Nanobody design against a Fis family transcriptional regulator

A tryptophan on a strand of the target, a Fis family transcriptional regulator from Gammaproteobacteria, marks this binding site. Around it lie a helix bearing lysines, acidic residues and two cysteines, and a helical patch with a second tryptophan. All structures and binding effects described here were computed, not measured.

Target sequence: MRKTDKKIDKQICEVLTDVCEAALTKNSGFQWLTHLVNYSSFPRSLKVICIFDTNENLENFKTNNGHLEFNATIQKALAGIGISINNAQISYDTEENCDKANGGKWAARFANITA

Starting nanobody: EVQLVESGGGLVQPGGSLRLSCAASGRTFSDYTVAWYRQAPGKGRELVAGISTNGITLYADSVKGRFTISRDNAKNTLYLQMNSLRPEDTAVYYCAAADDGLGLTAMLTGKRADYWGQGTLVTVSS

The predicted pose of the binder on its target:
Amino acid sequence: MRKTDKKIDKQICEVLTDVCEAALTKNSGFQWLTHLVNYSSFPRSLKVICIFDTNENLENFKTNNGHLEFNATIQKALAGIGISINNAQISYDTEENCDKANGGKWAARFANITA
Amino acid sequence: EVQLVESGGGLVQPGGSLRLSCAASGRTFSDYTVAWYRQAPGKGRELVAGISTNGITLYADSVKGRFTISRDNAKNTLYLQMNSLRPEDTAVYYCAAADDGLGLTAMLTGKRADYWGQGTLVTVSS
């Protein structure tokens, strides 16, 4: 991993942490988020994964178009550090699904996404 | 699996220094993002500092400039150098490790780690 990649990754982590903290106060069911990236194919490989507690709460969030607003917030925050991503690079998942399919092991579940 | 054991806690006066160590045993330590968390009596656990598999470090605002996280993968050891200690730094300090696929963002935003140590007490008092 190059020094410039490490700097970018730190910036993404800091920006997304700020986005997460703000989102926790407004969005019922929202729990946390993370990013996955392969710097060999950056920025196309950058994925932001937003985690809700239950499928029901995530579905309610999407039914109210909350995900469109949240995507725009994430896109704006990343644009502030010079990174442009599209909606397909932002996805949503739940603790409920990870528990059922992966025994609660997020690293295993994320490996399926990056494959 | 990895097992984590903290050491180096103790009683120190304000302005003093301590160095915490976390010895890891088990499989390849270099494949884990590792962090120090702390928990004061009656309060929630908070991230103090983290270091990724790629050497990226992050610090809580309350400790920036005073604490330094480092890792020695050859020795399977994580360190926290704590300088200019204040009474509000009093807490039980925990070493934590997360599988490679989680990264620092998940440890910060979700406080997610797969392995936790038992903790070491740091008391800053005159």

In the starting model, the binder's CDR2 loop lay along the target's N-terminal helix, using Asn54, Ile56, Thr57 and Leu58. CDR3 met the strand around target Trp32 and the neighbouring helices through Leu102, Thr105, Ala106, Thr109 and Arg112. Each candidate was made from, and compared with, the best design at that point, called the parent sequence.

The first candidate was Leu108Val + Thr109Asn, in CDR3, and the predicted verdict was an improved binder. Leu108 had only grazed the target helix, whereas valine packed against its Thr17 and Cys20. Position 109 gave up those same residues and moved its hydrogen bond from the backbone of target Leu33 to that of Gln31. The pair may have shared out helix and strand more effectively, and both replacements were carried forward.

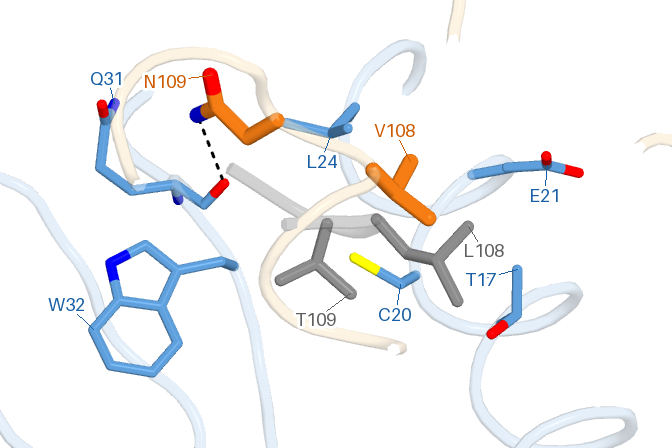
Leu108Val + Thr109Asn near target Thr17, Cys20 and Gln31, with the old binder laid onto the new pose, old side chains gray, new ones orange and target residues blue. In every panel, a dashed line is a polar contact in that particular model; the text goes by what most predictions agree on, which may be fewer bonds.

The modelled interaction of Leu58Glu + Leu102Val lost a great deal of strength against the parent sequence. In CDR2, Leu58 had rested on target Glu14 and Thr17; glutamate formed a salt bridge with target Lys10 but also brought its negative charge near Glu14. In CDR3, valine touched target Ala107 in place of Trp32, Trp106 and Phe110. Repulsion, lost aromatic packing or both could account for the result.

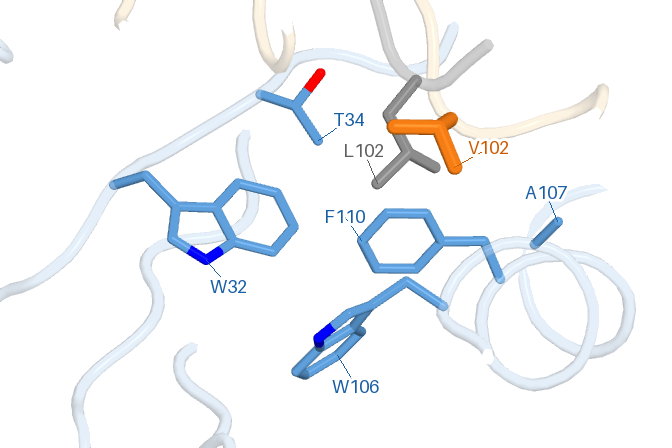
Leu102Val among target Trp32, Trp106, Ala107 and Phe110.

The complex with the binder bearing Ala106Leu + Asn109Tyr was predicted to be far looser than with the parent sequence. No reliable pose emerged. Binder Ala106 had sat against target Trp32 and binder Asn109 against target Gln31, so one or both larger side chains may have lacked room beside the strand.

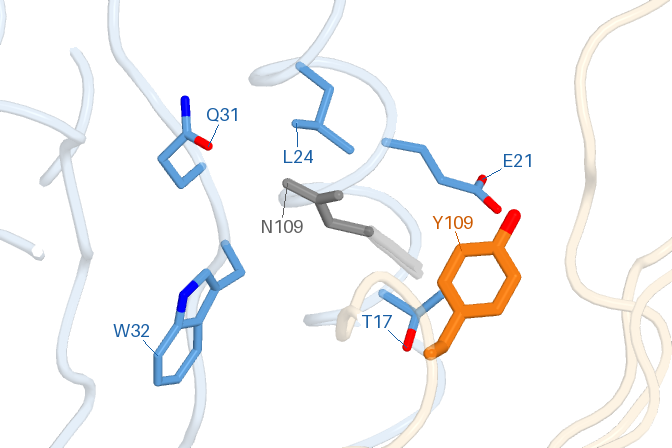
Asn109Tyr, laid onto the earlier design's pose, near target Leu24, Gln31 and Trp32.

For Thr105Asn + Ala113Val, both in CDR3, the computed verdict was a severely impaired binder. Thr105 had nestled among target Leu16, Thr17, Cys20 and Leu33. Asparagine kept the hydrogen bonds to the target's Cys13 backbone and Thr17 and added one to His35, but its packing shifted to Cys13 and Thr34. Binder position 113 made no lasting contact either way, which suggests that the lost nonpolar packing outweighed the extra bond.

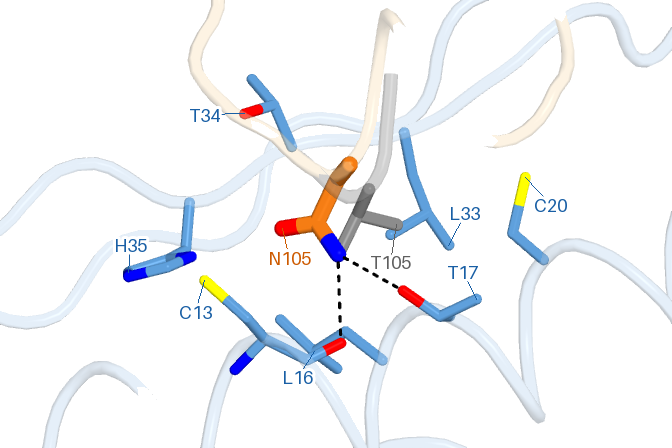
Thr105Asn with target Cys13, Thr17, Leu33, Thr34 and His35.

The interaction made by Ser52Asp + Leu102Pro gained predicted strength over the parent sequence. Proline kept leucine's packing on target Trp32 and Trp106 and its backbone hydrogen bond to Thr34, though not its contact with Phe110. In CDR2, Ser52 had made no stable contact, and aspartate came near the like-charged target Asp9. These contacts do not explain the gain, although proline may have stiffened CDR3 in a useful shape. Both replacements joined the parent sequence.

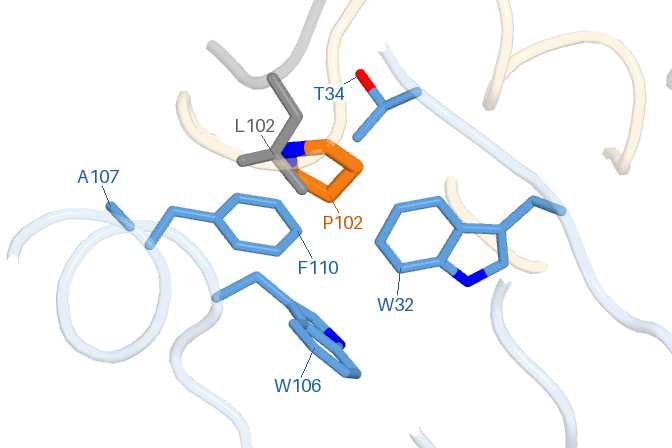
Leu102Pro beside target Trp32, Thr34 and Trp106.

With Thr105Ser + Val108Tyr, the complex was expected to be much looser. Tyrosine kept valine's contact with target Glu21, hydrogen bonded to it and also reached target Thr17. Serine, however, only brushed the pocket where threonine had packed and hydrogen bonded. Threonine's methyl group may both fill space and orient the hydroxyl, though tyrosine's bulk could also have contributed.

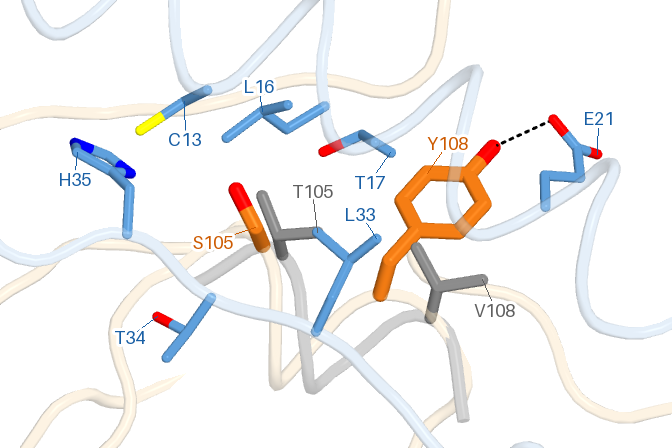
Thr105Ser + Val108Tyr near target Cys13, Thr17, Glu21 and Leu33.

The candidate Asn54Asp + Asn109Thr was predicted to be an impaired binder. Position 54 retained its packing on target Met1 and its backbone hydrogen bond to Lys6. Threonine at 109 still touched target Leu24 but lacked asparagine's bond to the Gln31 backbone. Binder Pro102 and Val108 also came away from target Trp106 and Glu21, respectively, suggesting a less well seated CDR3.

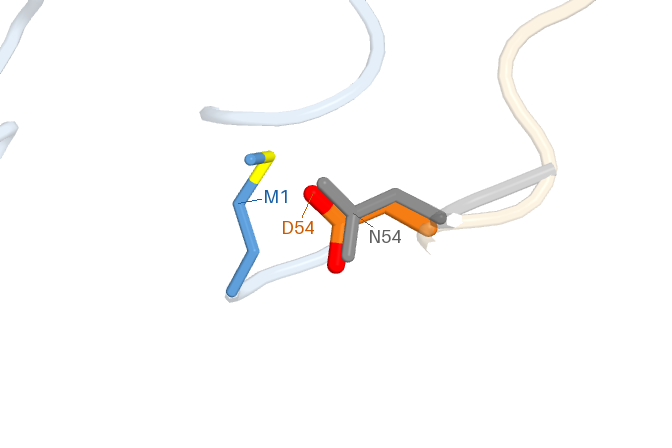
Asn54Asp beside target Met1.

The computed interaction of Gly101Val + Thr105Asn, in CDR3, was far weaker than that of the parent sequence. Glycine had skimmed target Ala107 and Phe110, and valine found no steady partner. Asparagine again preserved threonine's hydrogen bonds while losing its packing on target Thr17 and Cys20. New bonds from binder Asp100 to the backbone of target Trp106 and Ala107 apparently did not compensate.

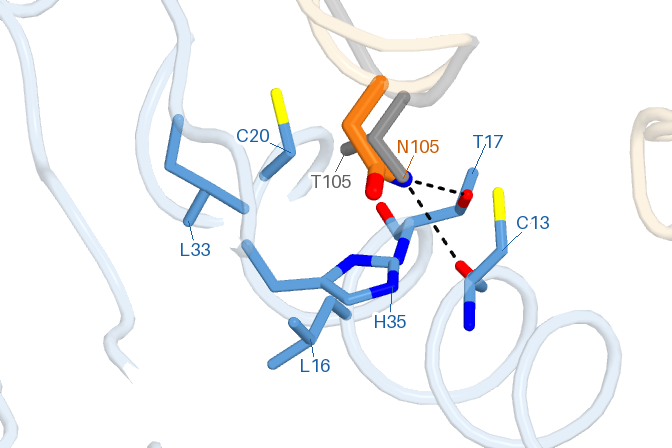
Thr105Asn among target Cys13, Leu16, Thr17, Cys20 and Leu33.

The complex carrying Thr57Tyr + Arg112Phe was modelled as much looser. In CDR2, tyrosine exchanged threonine's hydrogen bonds to target Lys10 for simple packing. In CDR3, phenylalanine stayed on target Trp32 but could not reproduce arginine's salt bridge with Glu95. Binder Lys111 took up that acid instead, while Pro102 left target Trp106. Either polar loss could have mattered.

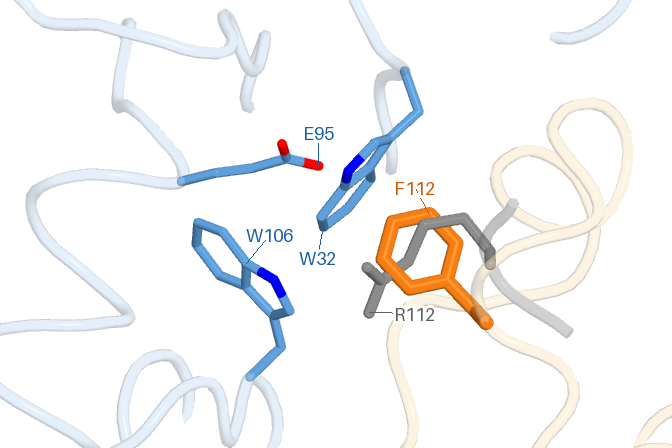
Arg112Phe with target Trp32, Glu95 and Trp106.

For the CDR3 pair Gly101Thr + Leu104Met, the prediction was an impaired binder. Both original residues had touched the target only lightly, and neither replacement held a contact. Binder Asp100 gained contacts around target Lys105 to Ala107 as binder Pro102 lost its packing on target Trp106, so the cost may have come from a shift in the loop.

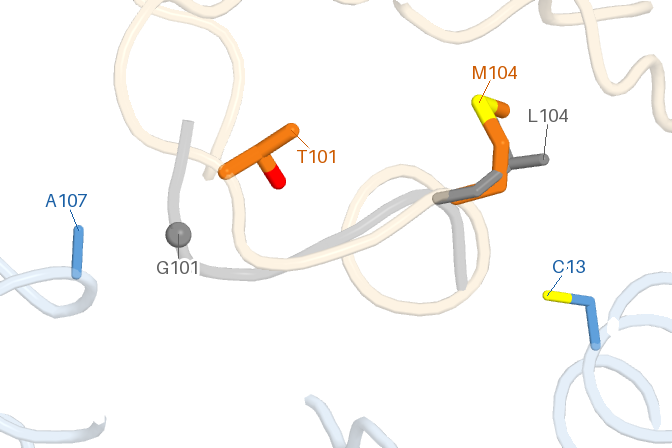
Gly101Thr + Leu104Met near target Cys13 and Ala107.

The interaction made by Thr105Asp + Asn109His lost much of its predicted strength. Aspartate hydrogen bonded to target Thr34 and His35 on the strand, abandoning threonine's bonds to the helix, and binder Pro102 lost its own bond to Thr34. Histidine kept target Leu24 but not the Gln31 bond. A charge in the largely nonpolar pocket around binder position 105 was plausibly costly.

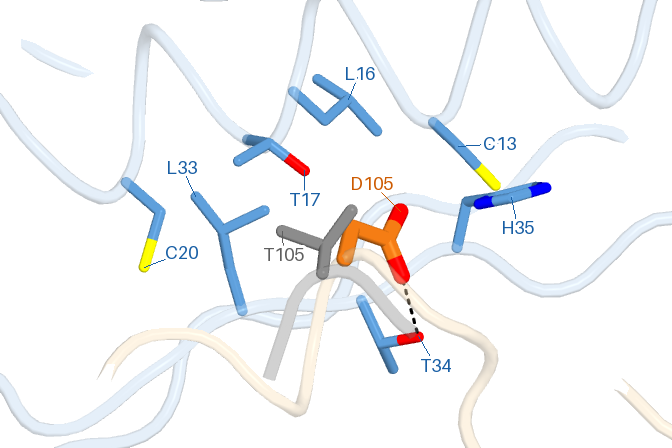
Thr105Asp among target Cys13, Leu16, Thr34 and His35.

The complex formed with Thr57Arg + Asn109Gly was predicted to be about as tight as with the parent sequence, which was retained. Both positions lost their hydrogen bonds, to target Lys10 and Gln31 respectively, and binder Pro102 lost its contacts. Meanwhile, binder Ala106 bonded backbone to backbone with target Leu33, Val108 reached target Cys20 and Lys111 met target Gln31. Glycine's flexibility may have allowed a different, comparable fit.

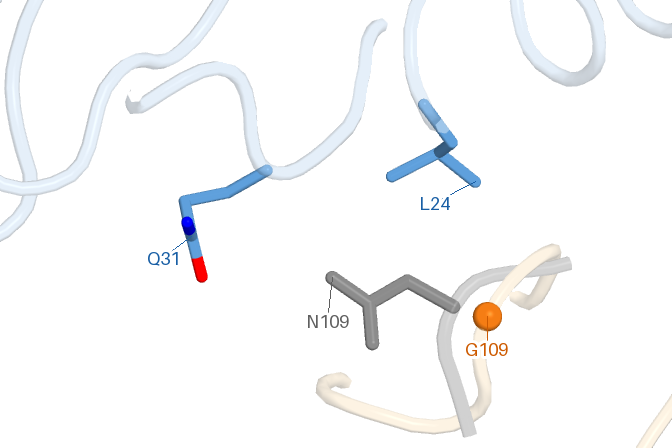
Asn109Gly beside target Leu24 and Gln31.

Next came Asn54Tyr + Leu58Phe, in CDR2, with a computed verdict of impaired binding. Tyrosine merely repeated asparagine's contacts with target Met1 and Lys6. Phenylalanine kept leucine's packing on target Thr17 but lost Glu14. Neither ring found a new partner, and leucine may follow the helix surface more closely.

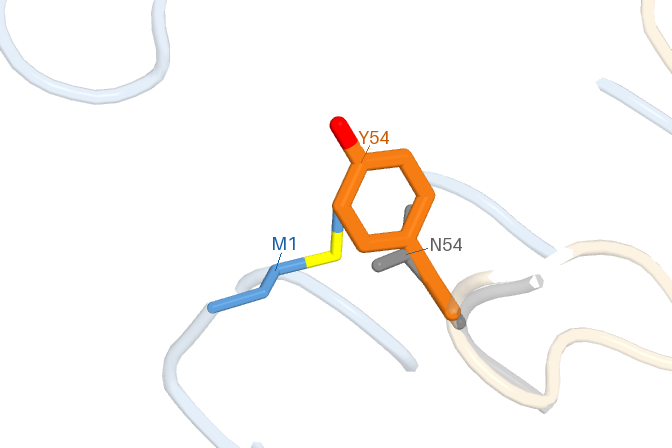
Asn54Tyr next to target Met1.

With Ile56Met + Asn109Ser, the modelled interaction weakened sharply against the parent sequence. Isoleucine had lain against target Lys6 and Lys10, whose long side chains offer nonpolar surface. Methionine moved to Lys10 and Cys13, and binder Asn54 lost its backbone bond to Lys6. The shorter serine missed the target Gln31 backbone, so both loops may have suffered.

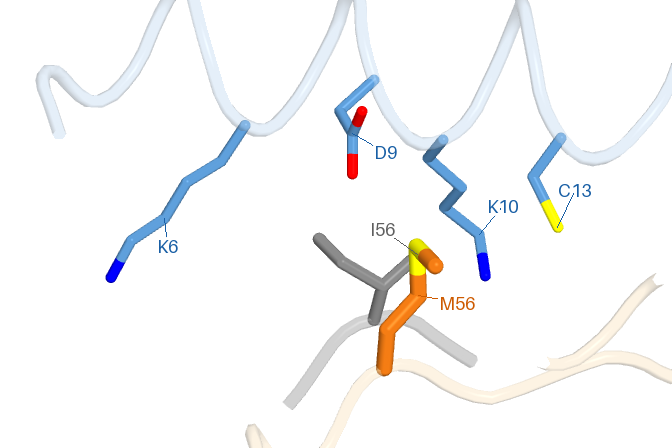
Ile56Met among target Lys6, Asp9, Lys10 and Cys13.

The complex bearing Asp52Tyr + Asn54Tyr was expected to be far looser. The change removed the binder's acid near target Asp9, but the nanobody could no longer be placed with confidence. Since Tyr54 had been accommodated in an earlier pose, crowding from Tyr52 or from the two rings together is a possible cause.

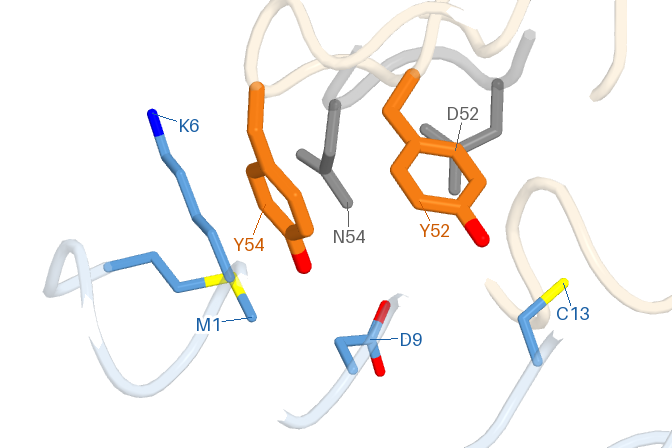
Asp52Tyr + Asn54Tyr near target Met1, Lys6, Asp9 and Cys13.

The candidate Thr105Met + Asn109Phe was a greatly impaired binder in the prediction. Both side chains packed more widely, methionine between helix and strand and phenylalanine along the target helix from Thr17 to Leu24. Both lost their predecessors' hydrogen bonds, however, and CDR2 lost backbone bonds to target Lys6 and Lys10. The extra bulk may have displaced the binder.

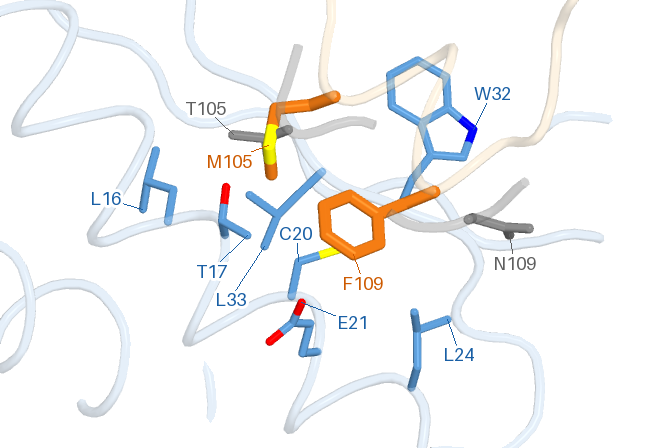
Thr105Met + Asn109Phe with target Thr17, Cys20, Leu24 and Leu33.

The interaction of Asn54Thr + Leu104Ile lost predicted strength against the parent sequence. Threonine kept the backbone bond to target Lys6 but no longer packed on Met1, while isoleucine made firmer contact with target Cys13 than leucine had. This small exchange does not clearly explain the decline.

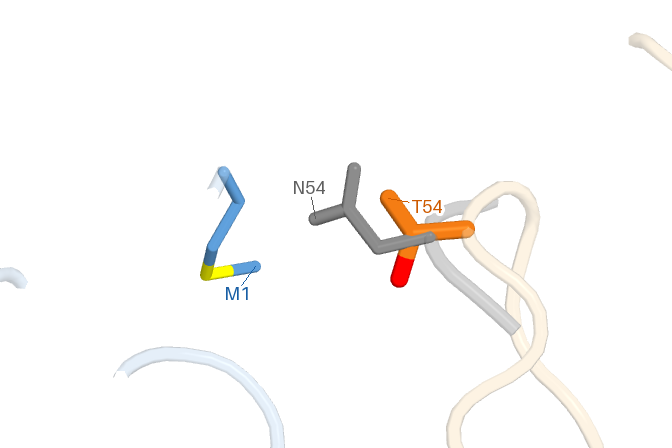
Asn54Thr beside target Met1.

With Ile56His + Ala106Trp, the complex was computed to be much looser and had no dependable pose. Histidine put a polar ring where isoleucine had packed on target Lys6 and Lys10. Tryptophan replaced the small alanine facing target Trp32, and the similar result with the Ala106Leu candidate suggests limited room there.

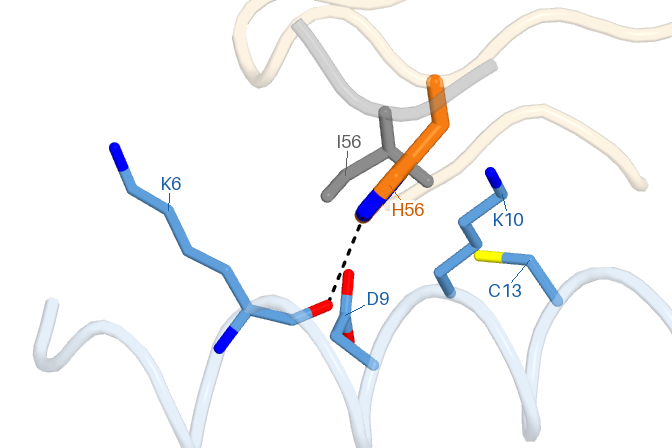
Ile56His near target Lys6, Asp9, Lys10 and Cys13.

The best design overall carried Ser52Asp + Leu102Pro + Leu108Val + Thr109Asn. Its predicted binding was far better than that of the starting nanobody, and its interface was modelled with confidence.

Final nanobody: EVQLVESGGGLVQPGGSLRLSCAASGRTFSDYTVAWYRQAPGKGRELVAGIDTNGITLYADSVKGRFTISRDNAKNTLYLQMNSLRPEDTAVYYCAAADDGPGLTAMVNGKRADYWGQGTLVTVSS

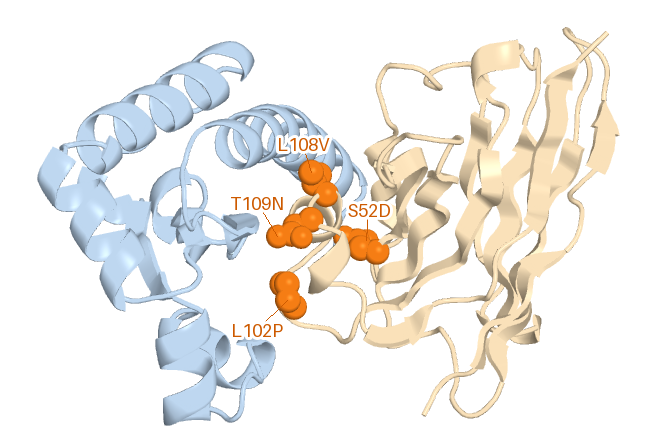
The whole final complex, with the target pale blue, the binder pale orange and side chains that differ from the start as orange spheres.

Because replacements came in pairs, preferences at single positions remain inferences. In CDR3, the predictions favor threonine at 105, hydrogen bonding to the target's Cys13 backbone and Thr17 while packing on Cys20 and Leu33; every candidate that replaced it fared much worse. They also favor a small Ala106 against target Trp32, Pro102 across both target tryptophans, a compact Val108 on the helix, and Arg112 pairing with target Glu95. Binder Asn109 suited the target Gln31 backbone, although a candidate with glycine there held level.

In CDR2, the predictions favor Asn54 by target Met1 and Lys6, branched aliphatic Ile56 and Leu58 along the helix, and Thr57 bonding to target Lys10, though arginine was tolerated alongside Gly109. They argue against bulk at binder position 106, an acid at 58 or 105, added aromatic rings in CDR2, and trading well placed hydrogen bonds for broader packing. Binder Asp52 and framework Asp61 remained near target Asp9 and Asp18, respectively, and relieving either like-charge pairing was never tested alone.